Engineer: The target is the PTS system glucose-specific EIIA component: MFKKLFGKGKEVDKETSVYAPITGEYVIIEDIPDPVFAQKMMGEGFGVNPTDGEVVSPINGKVDNIFPTKHAIGLQADNELELLVHIGLDTVQLDGEGFEVLVESGDIVNVGDPLLRFDLDYIKENAKSVISPIIVTNSDNTSSIAIADDVTSVTKGETKIIDVTMN

The starting minibinder is: MEEERRRRRRRFYILFFLFELISSHPDLTEEEKLEAIRKIIALFRGGDSEKAFDYFSDLFKNSKDPDAFYKQVDELIEALL

The two are predicted to dock like this:
Amino acid sequence: MFKKLFGKGKEVDKETSVYAPITGEYVIIEDIPDPVFAQKMMGEGFGVNPTDGEVVSPINGKVDNIFPTKHAIGLQADNELELLVHIGLDTVQLDGEGFEVLVESGDIVNVGDPLLRFDLDYIKENAKSVISPIIVTNSDNTSSIAIADDVTSVTKGETKIIDVTMN
Amino acid sequence: MEEERRRRRRRFYILFFLFELISSHPDLTEEEKLEAIRKIIALFRGGDSEKAFDYFSDLFKNSKDPDAFYKQVDELIEALL
């Protein structure tokens, strides 16, 4: 192989559209009421202030990991984009109460496929916030991330929020 | 390459989980939580995960039942691996 040091034979679309996984009010990441998220210490993204408790896949790809406390799901697109869908704030301490996971790690998913249901009223009463961050967790492997800035409300599986191009 | 990327994702999930547990700390102020989270991130990304776990454990040493809590945390982290 004198041609290339790292030959790649498989064609994968480098562009991913990320859709809202939850229906509700759009929240710019800086307005998420948790300084770790708001300061982008865990990555670029956005938030949703939910009006219902159904969570759907924001991408075509697969379920990478489901947190044992059921409040967060890691997803991976075919082009290796990595996302974390995190329900509410301080919801790790609920220890899975109020969550119903509908998928398993390794499952293939398309935009709009159900991932999880949560009890919105229970989360409101027992956690810091229902505002739910959606985070790009491998932005150093991206050449561009364009996040919507003119959105006020979002519909799960329908409203496109992020356009990502991978390296 | 794929194995390295998988290990990086698992480390990220563990880091994420530790920060969330600190955010839920019953006795720290919001300012103390943020400082602890910054330190955990710096240690973890600097490749010193053993020191990060030691620091994390120290934050919770005065909890009601720290040994039970540490065991629960170990089990949760194992599930992420």

Analyst: All structures and binding outcomes here come from computation rather than measurement.

Engineer: Does the binder hold more tightly with F to V at position 16, E to D at 20 and D to N at 65?

Analyst: Yes, it is predicted to, and this design becomes the parent. In helix 1, the smaller V16 keeps the target's F67 and L84 but gives up F37, M42 and H86. Binder D20 preserves the hydrogen bonds to target H71 and H86, while the binder's loop position 65 makes no lasting contact. Shorter side chains may let the helix settle better, since binder F17 and F19 gain contacts, but no swap can take sole credit.

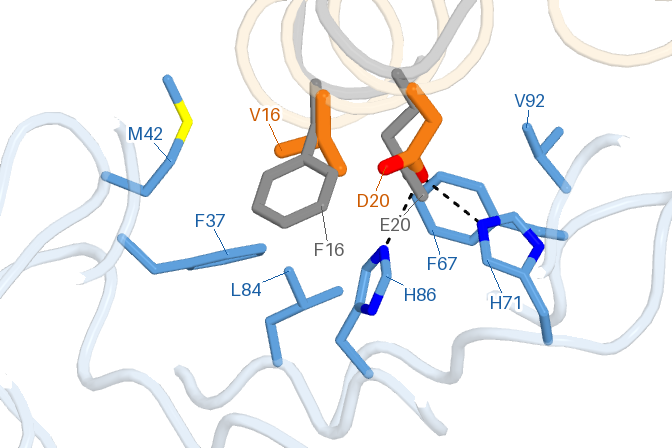
E to D at 20 and F to V at 16 near target F67, H71, L84 and H86, with old side chains gray, new ones orange and target residues blue. Here and below, any dashes link polar atoms that lie close in one sampled model; a bond that most other predictions lack is treated as absent in the text.

Engineer: Should S to M at position 24 and A to K at 68 raise or lower affinity?

Analyst: Neither is expected, so the parent stays. Methionine trades serine's hydrogen bond to target D90 for packing against it, perhaps an even exchange. Binder position 68 stays off the interface.

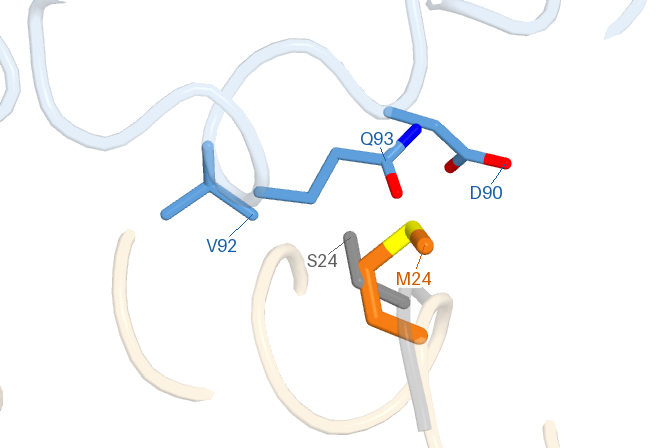
S to M at 24 beside target D90, V92 and Q93.

Engineer: Will Y to F at position 13, S to M at 23 and D to S at 67 strengthen binding?

Analyst: No, modelled binding weakens. Without its hydroxyl, binder residue 13 loses the hydrogen bond to target D64, a possible cause, though the ring still lies against N65, F67 and G74. Binder M23 newly reaches target P35 and V36, and binder position 67 remains out of contact.

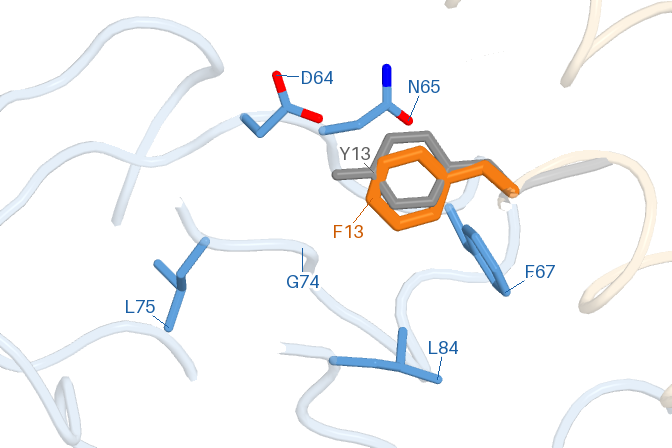
Y to F at 13 beside target D64, N65, F67 and G74.

Engineer: For tighter binding, is F to W at position 17 with D to S at 20 worth making?

Analyst: No, predicted binding is far worse. Serine loses both hydrogen bonds to target H71 and H86, which a carboxylate is well suited to accept. The bulkier tryptophan leaves target H71 and picks up P68. I suspect the lost bonds, but the swaps aren't separated.

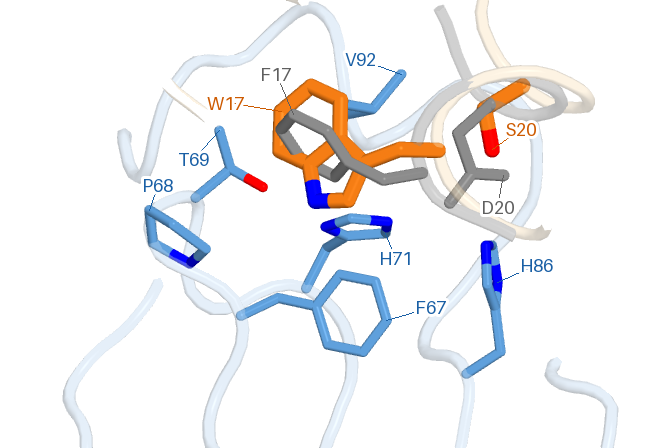
F to W at 17 and D to S at 20 near target F67, P68, H71 and H86.

Engineer: Does binding drop after R to K at position 5, L to Q at 21 and L to M at 80?

Analyst: Yes, in the prediction. Each keeps its target partner: K5 pairs with E80, Q21 touches V92, and M80 touches N65. Binder F17 does slip off target T69 and H71, and polar glutamine may suit the valine less well, but the contacts give no clear cause.

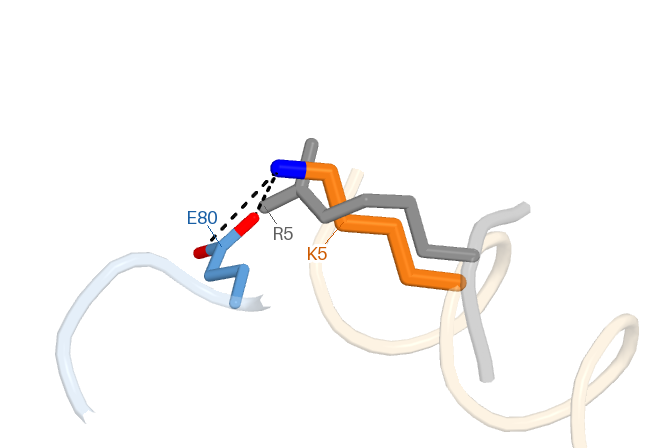
R to K at 5 beside target E80.

Engineer: Does a design with Y to D at position 13 and F to L at 17 bind more tightly than the parent?

Analyst: No, computed binding is essentially unchanged, and the parent stays. Binder D13 hydrogen-bonds to target N65 in place of D64, while L17 only grazes target F67 and V92. A new salt bridge from binder R5 to target D64 may help offset the loss of both rings.

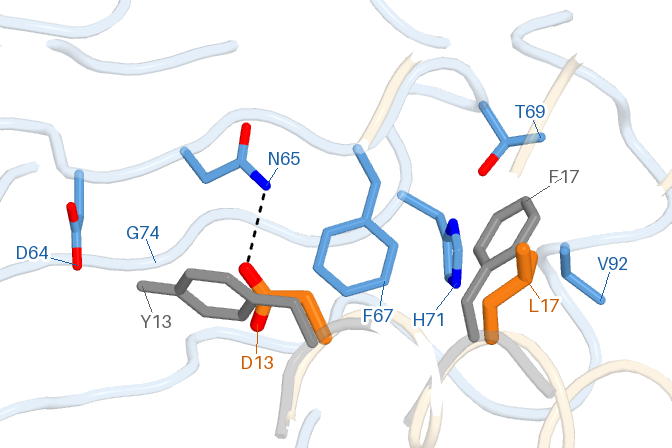
Y to D at 13 and F to L at 17 near target D64, N65, F67 and V92.

Engineer: Would F to I at position 12, S to Q at 24 and L to S at 80 enhance or reduce affinity?

Analyst: A large reduction is expected. Binder I12 keeps target T137 but loses M42, and S80 hardly reaches target N65, where leucine rested. Binder Q24 retains the hydrogen bond to target D90, so lost nonpolar packing at 12 or 80 seems the likelier cause.

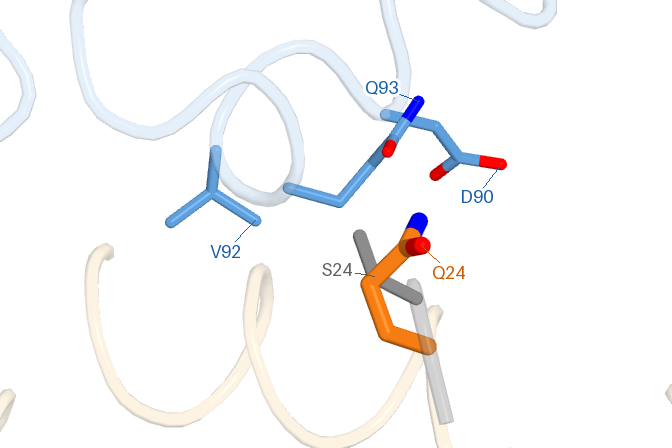
S to Q at 24 beside target D90, V92 and Q93.

Engineer: Will F to Y at position 19 and L to M at 76 engage the target more strongly?

Analyst: Yes, predicted binding improves, and this is the new parent. Binder Y19 keeps its ring against target V36 and F37, adds M42, and hydrogen-bonds to D34, which phenylalanine's side chain cannot do. In helix 4, flexible M76 reaches target F67 as well as P68. Either swap could contribute.

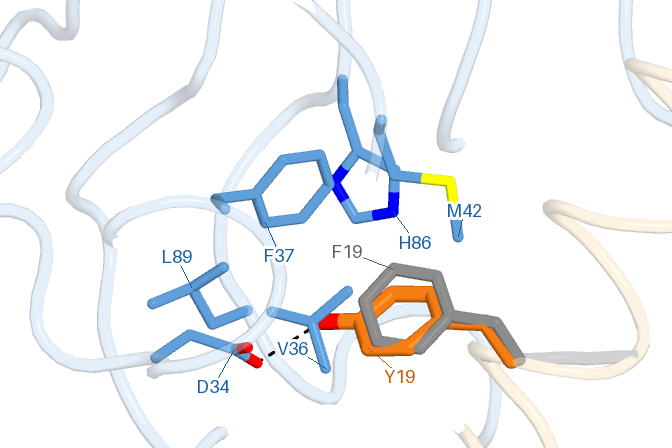
F to Y at 19 among target D34, V36, F37 and M42.

Engineer: Is S to M at position 23, with I to V at 37 and N to L at 62, worth synthesizing?

Analyst: Probably not, as modelled binding looks unchanged. Binder M23 only brushes the target here, V37 in helix 2 meets target V36 as isoleucine did, and the binder's loop position 62 stays clear.

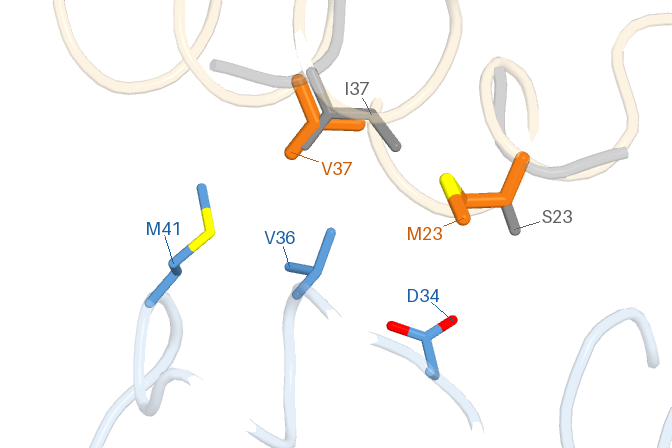
S to M at 23 and I to V at 37 near target D34, V36 and M41.

Engineer: Does binding fall with F to H at position 12 and R to P at 38?

Analyst: Yes, it is predicted to. Binder H12 keeps target M42 and T137, even adding a hydrogen bond to the M42 backbone. However, binder P38 loses target M41, and binder S24 loses its hydrogen bond to target D90. Proline may disturb helix 2, or histidine may be too polar for its site.

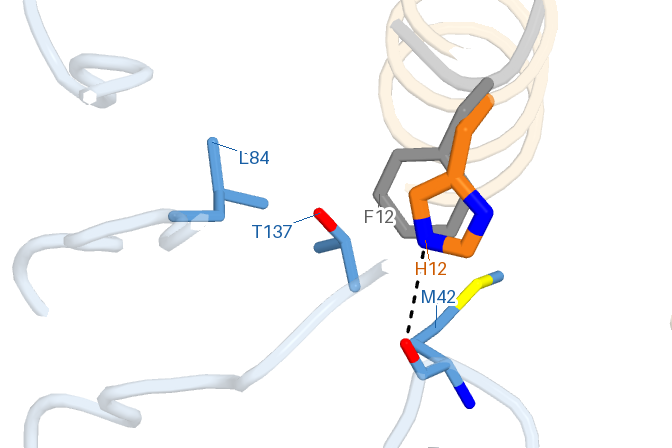
F to H at 12 beside target M42, L84 and T137.

Engineer: Is binding tighter with Y to H at position 13, R to I at 38 and Q to T at 72?

Analyst: No, it is computed to be weaker. Binder H13 hydrogen-bonds to target N65 but loses D64 and G74. Binder I38 still meets target M41, and position 72 remains marginal. Losing tyrosine's contacts may matter, though aspartate was tolerated at 13 when binder R5 picked up target D64.

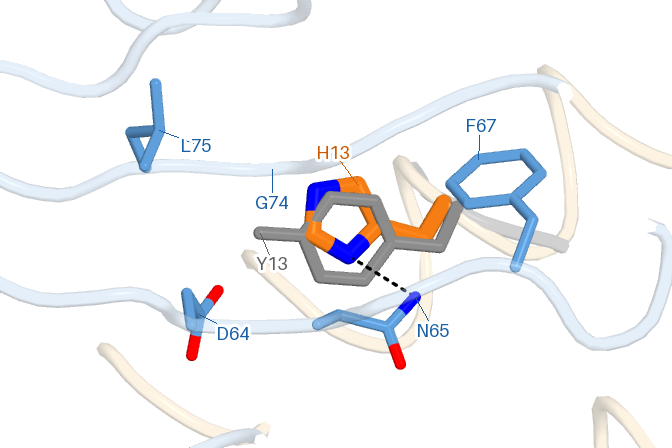
Y to H at 13 beside target D64, N65, F67 and G74.

Engineer: Which way should affinity move with E to P at position 2, I to T at 37 and I to F at 41?

Analyst: It is expected to stay level. Proline removes a binder acid near target E80, threonine keeps target V36, and phenylalanine touches target M42 as well as M41. That brings no net benefit, so the parent stays.

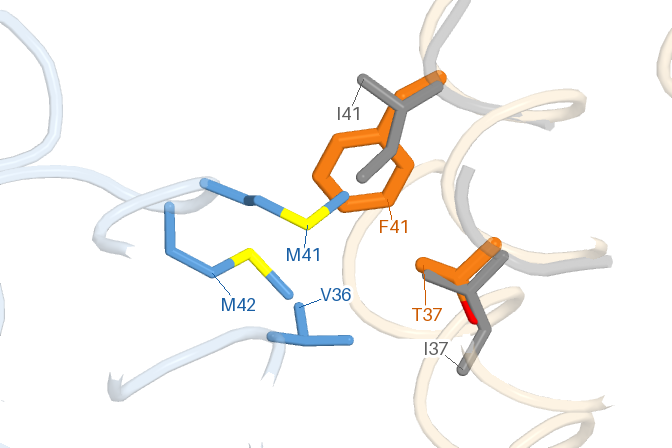
I to F at 41 and I to T at 37 near target V36, M41 and M42.

Engineer: Will R to E at position 5 and D to S at 67 give a stronger hold?

Analyst: No, predicted strength is about the same. Binder E5 loses the salt bridge to target E80 and sits near the like-charged E82, but binder R8 now pairs with E82, possibly compensating. Binder S67 again makes no stable contact.

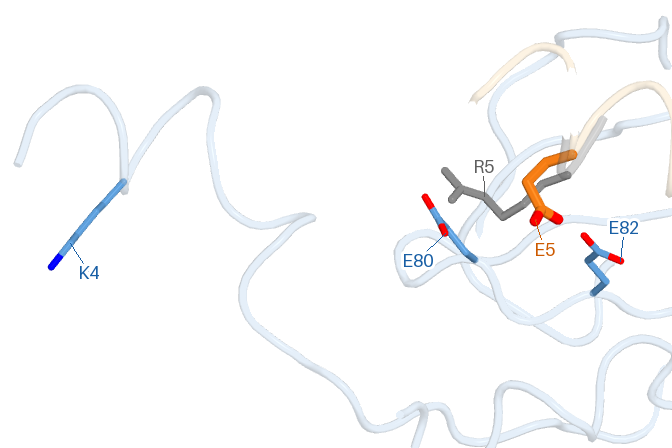
R to E at 5 near target K4, E80 and E82.

Engineer: Is R to K at position 38 with K to E at 51 worth making?

Analyst: Probably not, since computed binding holds level. Lysine, also long and positively charged, lies against target M41 as arginine does. Binder position 51, in helix 3, is off the interface.

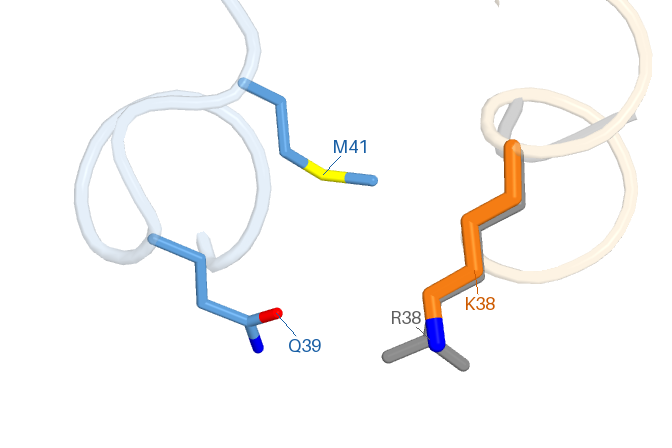
R to K at 38 beside target Q39 and M41.

Engineer: Does binding go down with R to E at position 5 and S to M at 24?

Analyst: No, it is predicted to stay level. The salt bridge to target E80 and the hydrogen bond to target D90 both go, while binder R8 pairs with target E82 and M24 rests on target D90 and Q93. Both lost interactions appear replaceable.

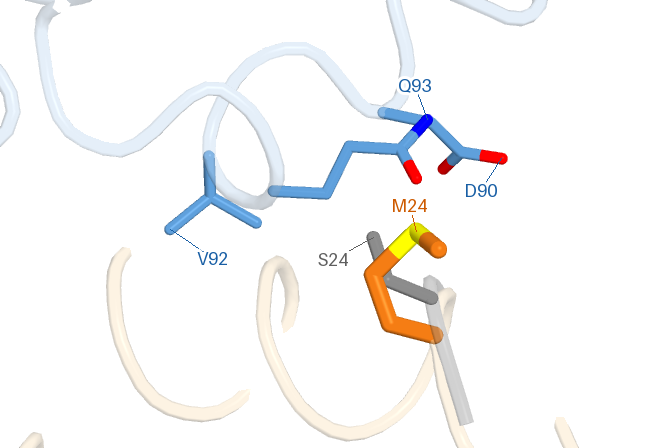
S to M at 24 near target D90, V92 and Q93.

Engineer: Which design is best overall?

Analyst: The one carrying V16, Y19, D20, N65 and M76, predicted to bind far better than the start, with a confidently modelled interface: MEEERRRRRRRFYILVFLYDLISSHPDLTEEEKLEAIRKIIALFRGGDSEKAFDYFSDLFKNSKNPDAFYKQVDEMIEALL

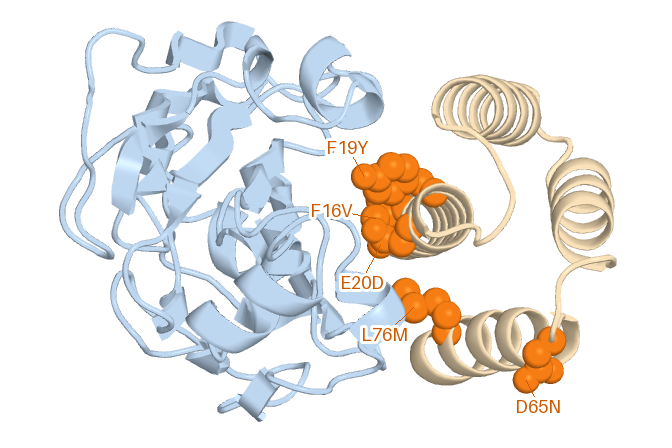
The final complex, with the target pale blue, the binder pale orange and side chains that differ from the start as orange spheres.

Engineer: What does this target want from a binder?

Analyst: The predictions favor an interface carried by helix 1: a short acid at 20 for target H71 and H86, a small nonpolar residue at 16 for target F67 and L84, and tyrosine at 19 for target D34 and its nonpolar neighbors. They also favor keeping binder F12 against target M42 and Y13 against target D64, with support from a long basic residue at 38, methionine at 76 and leucine at 80. Binder positions 5, 24 and 37 look more tolerant.

They disfavor designs that remove the acid at 20, replace F12 or L80, put phenylalanine or histidine at 13, or place proline at 38. Because the swaps all come in groups, each of these preferences is an inference.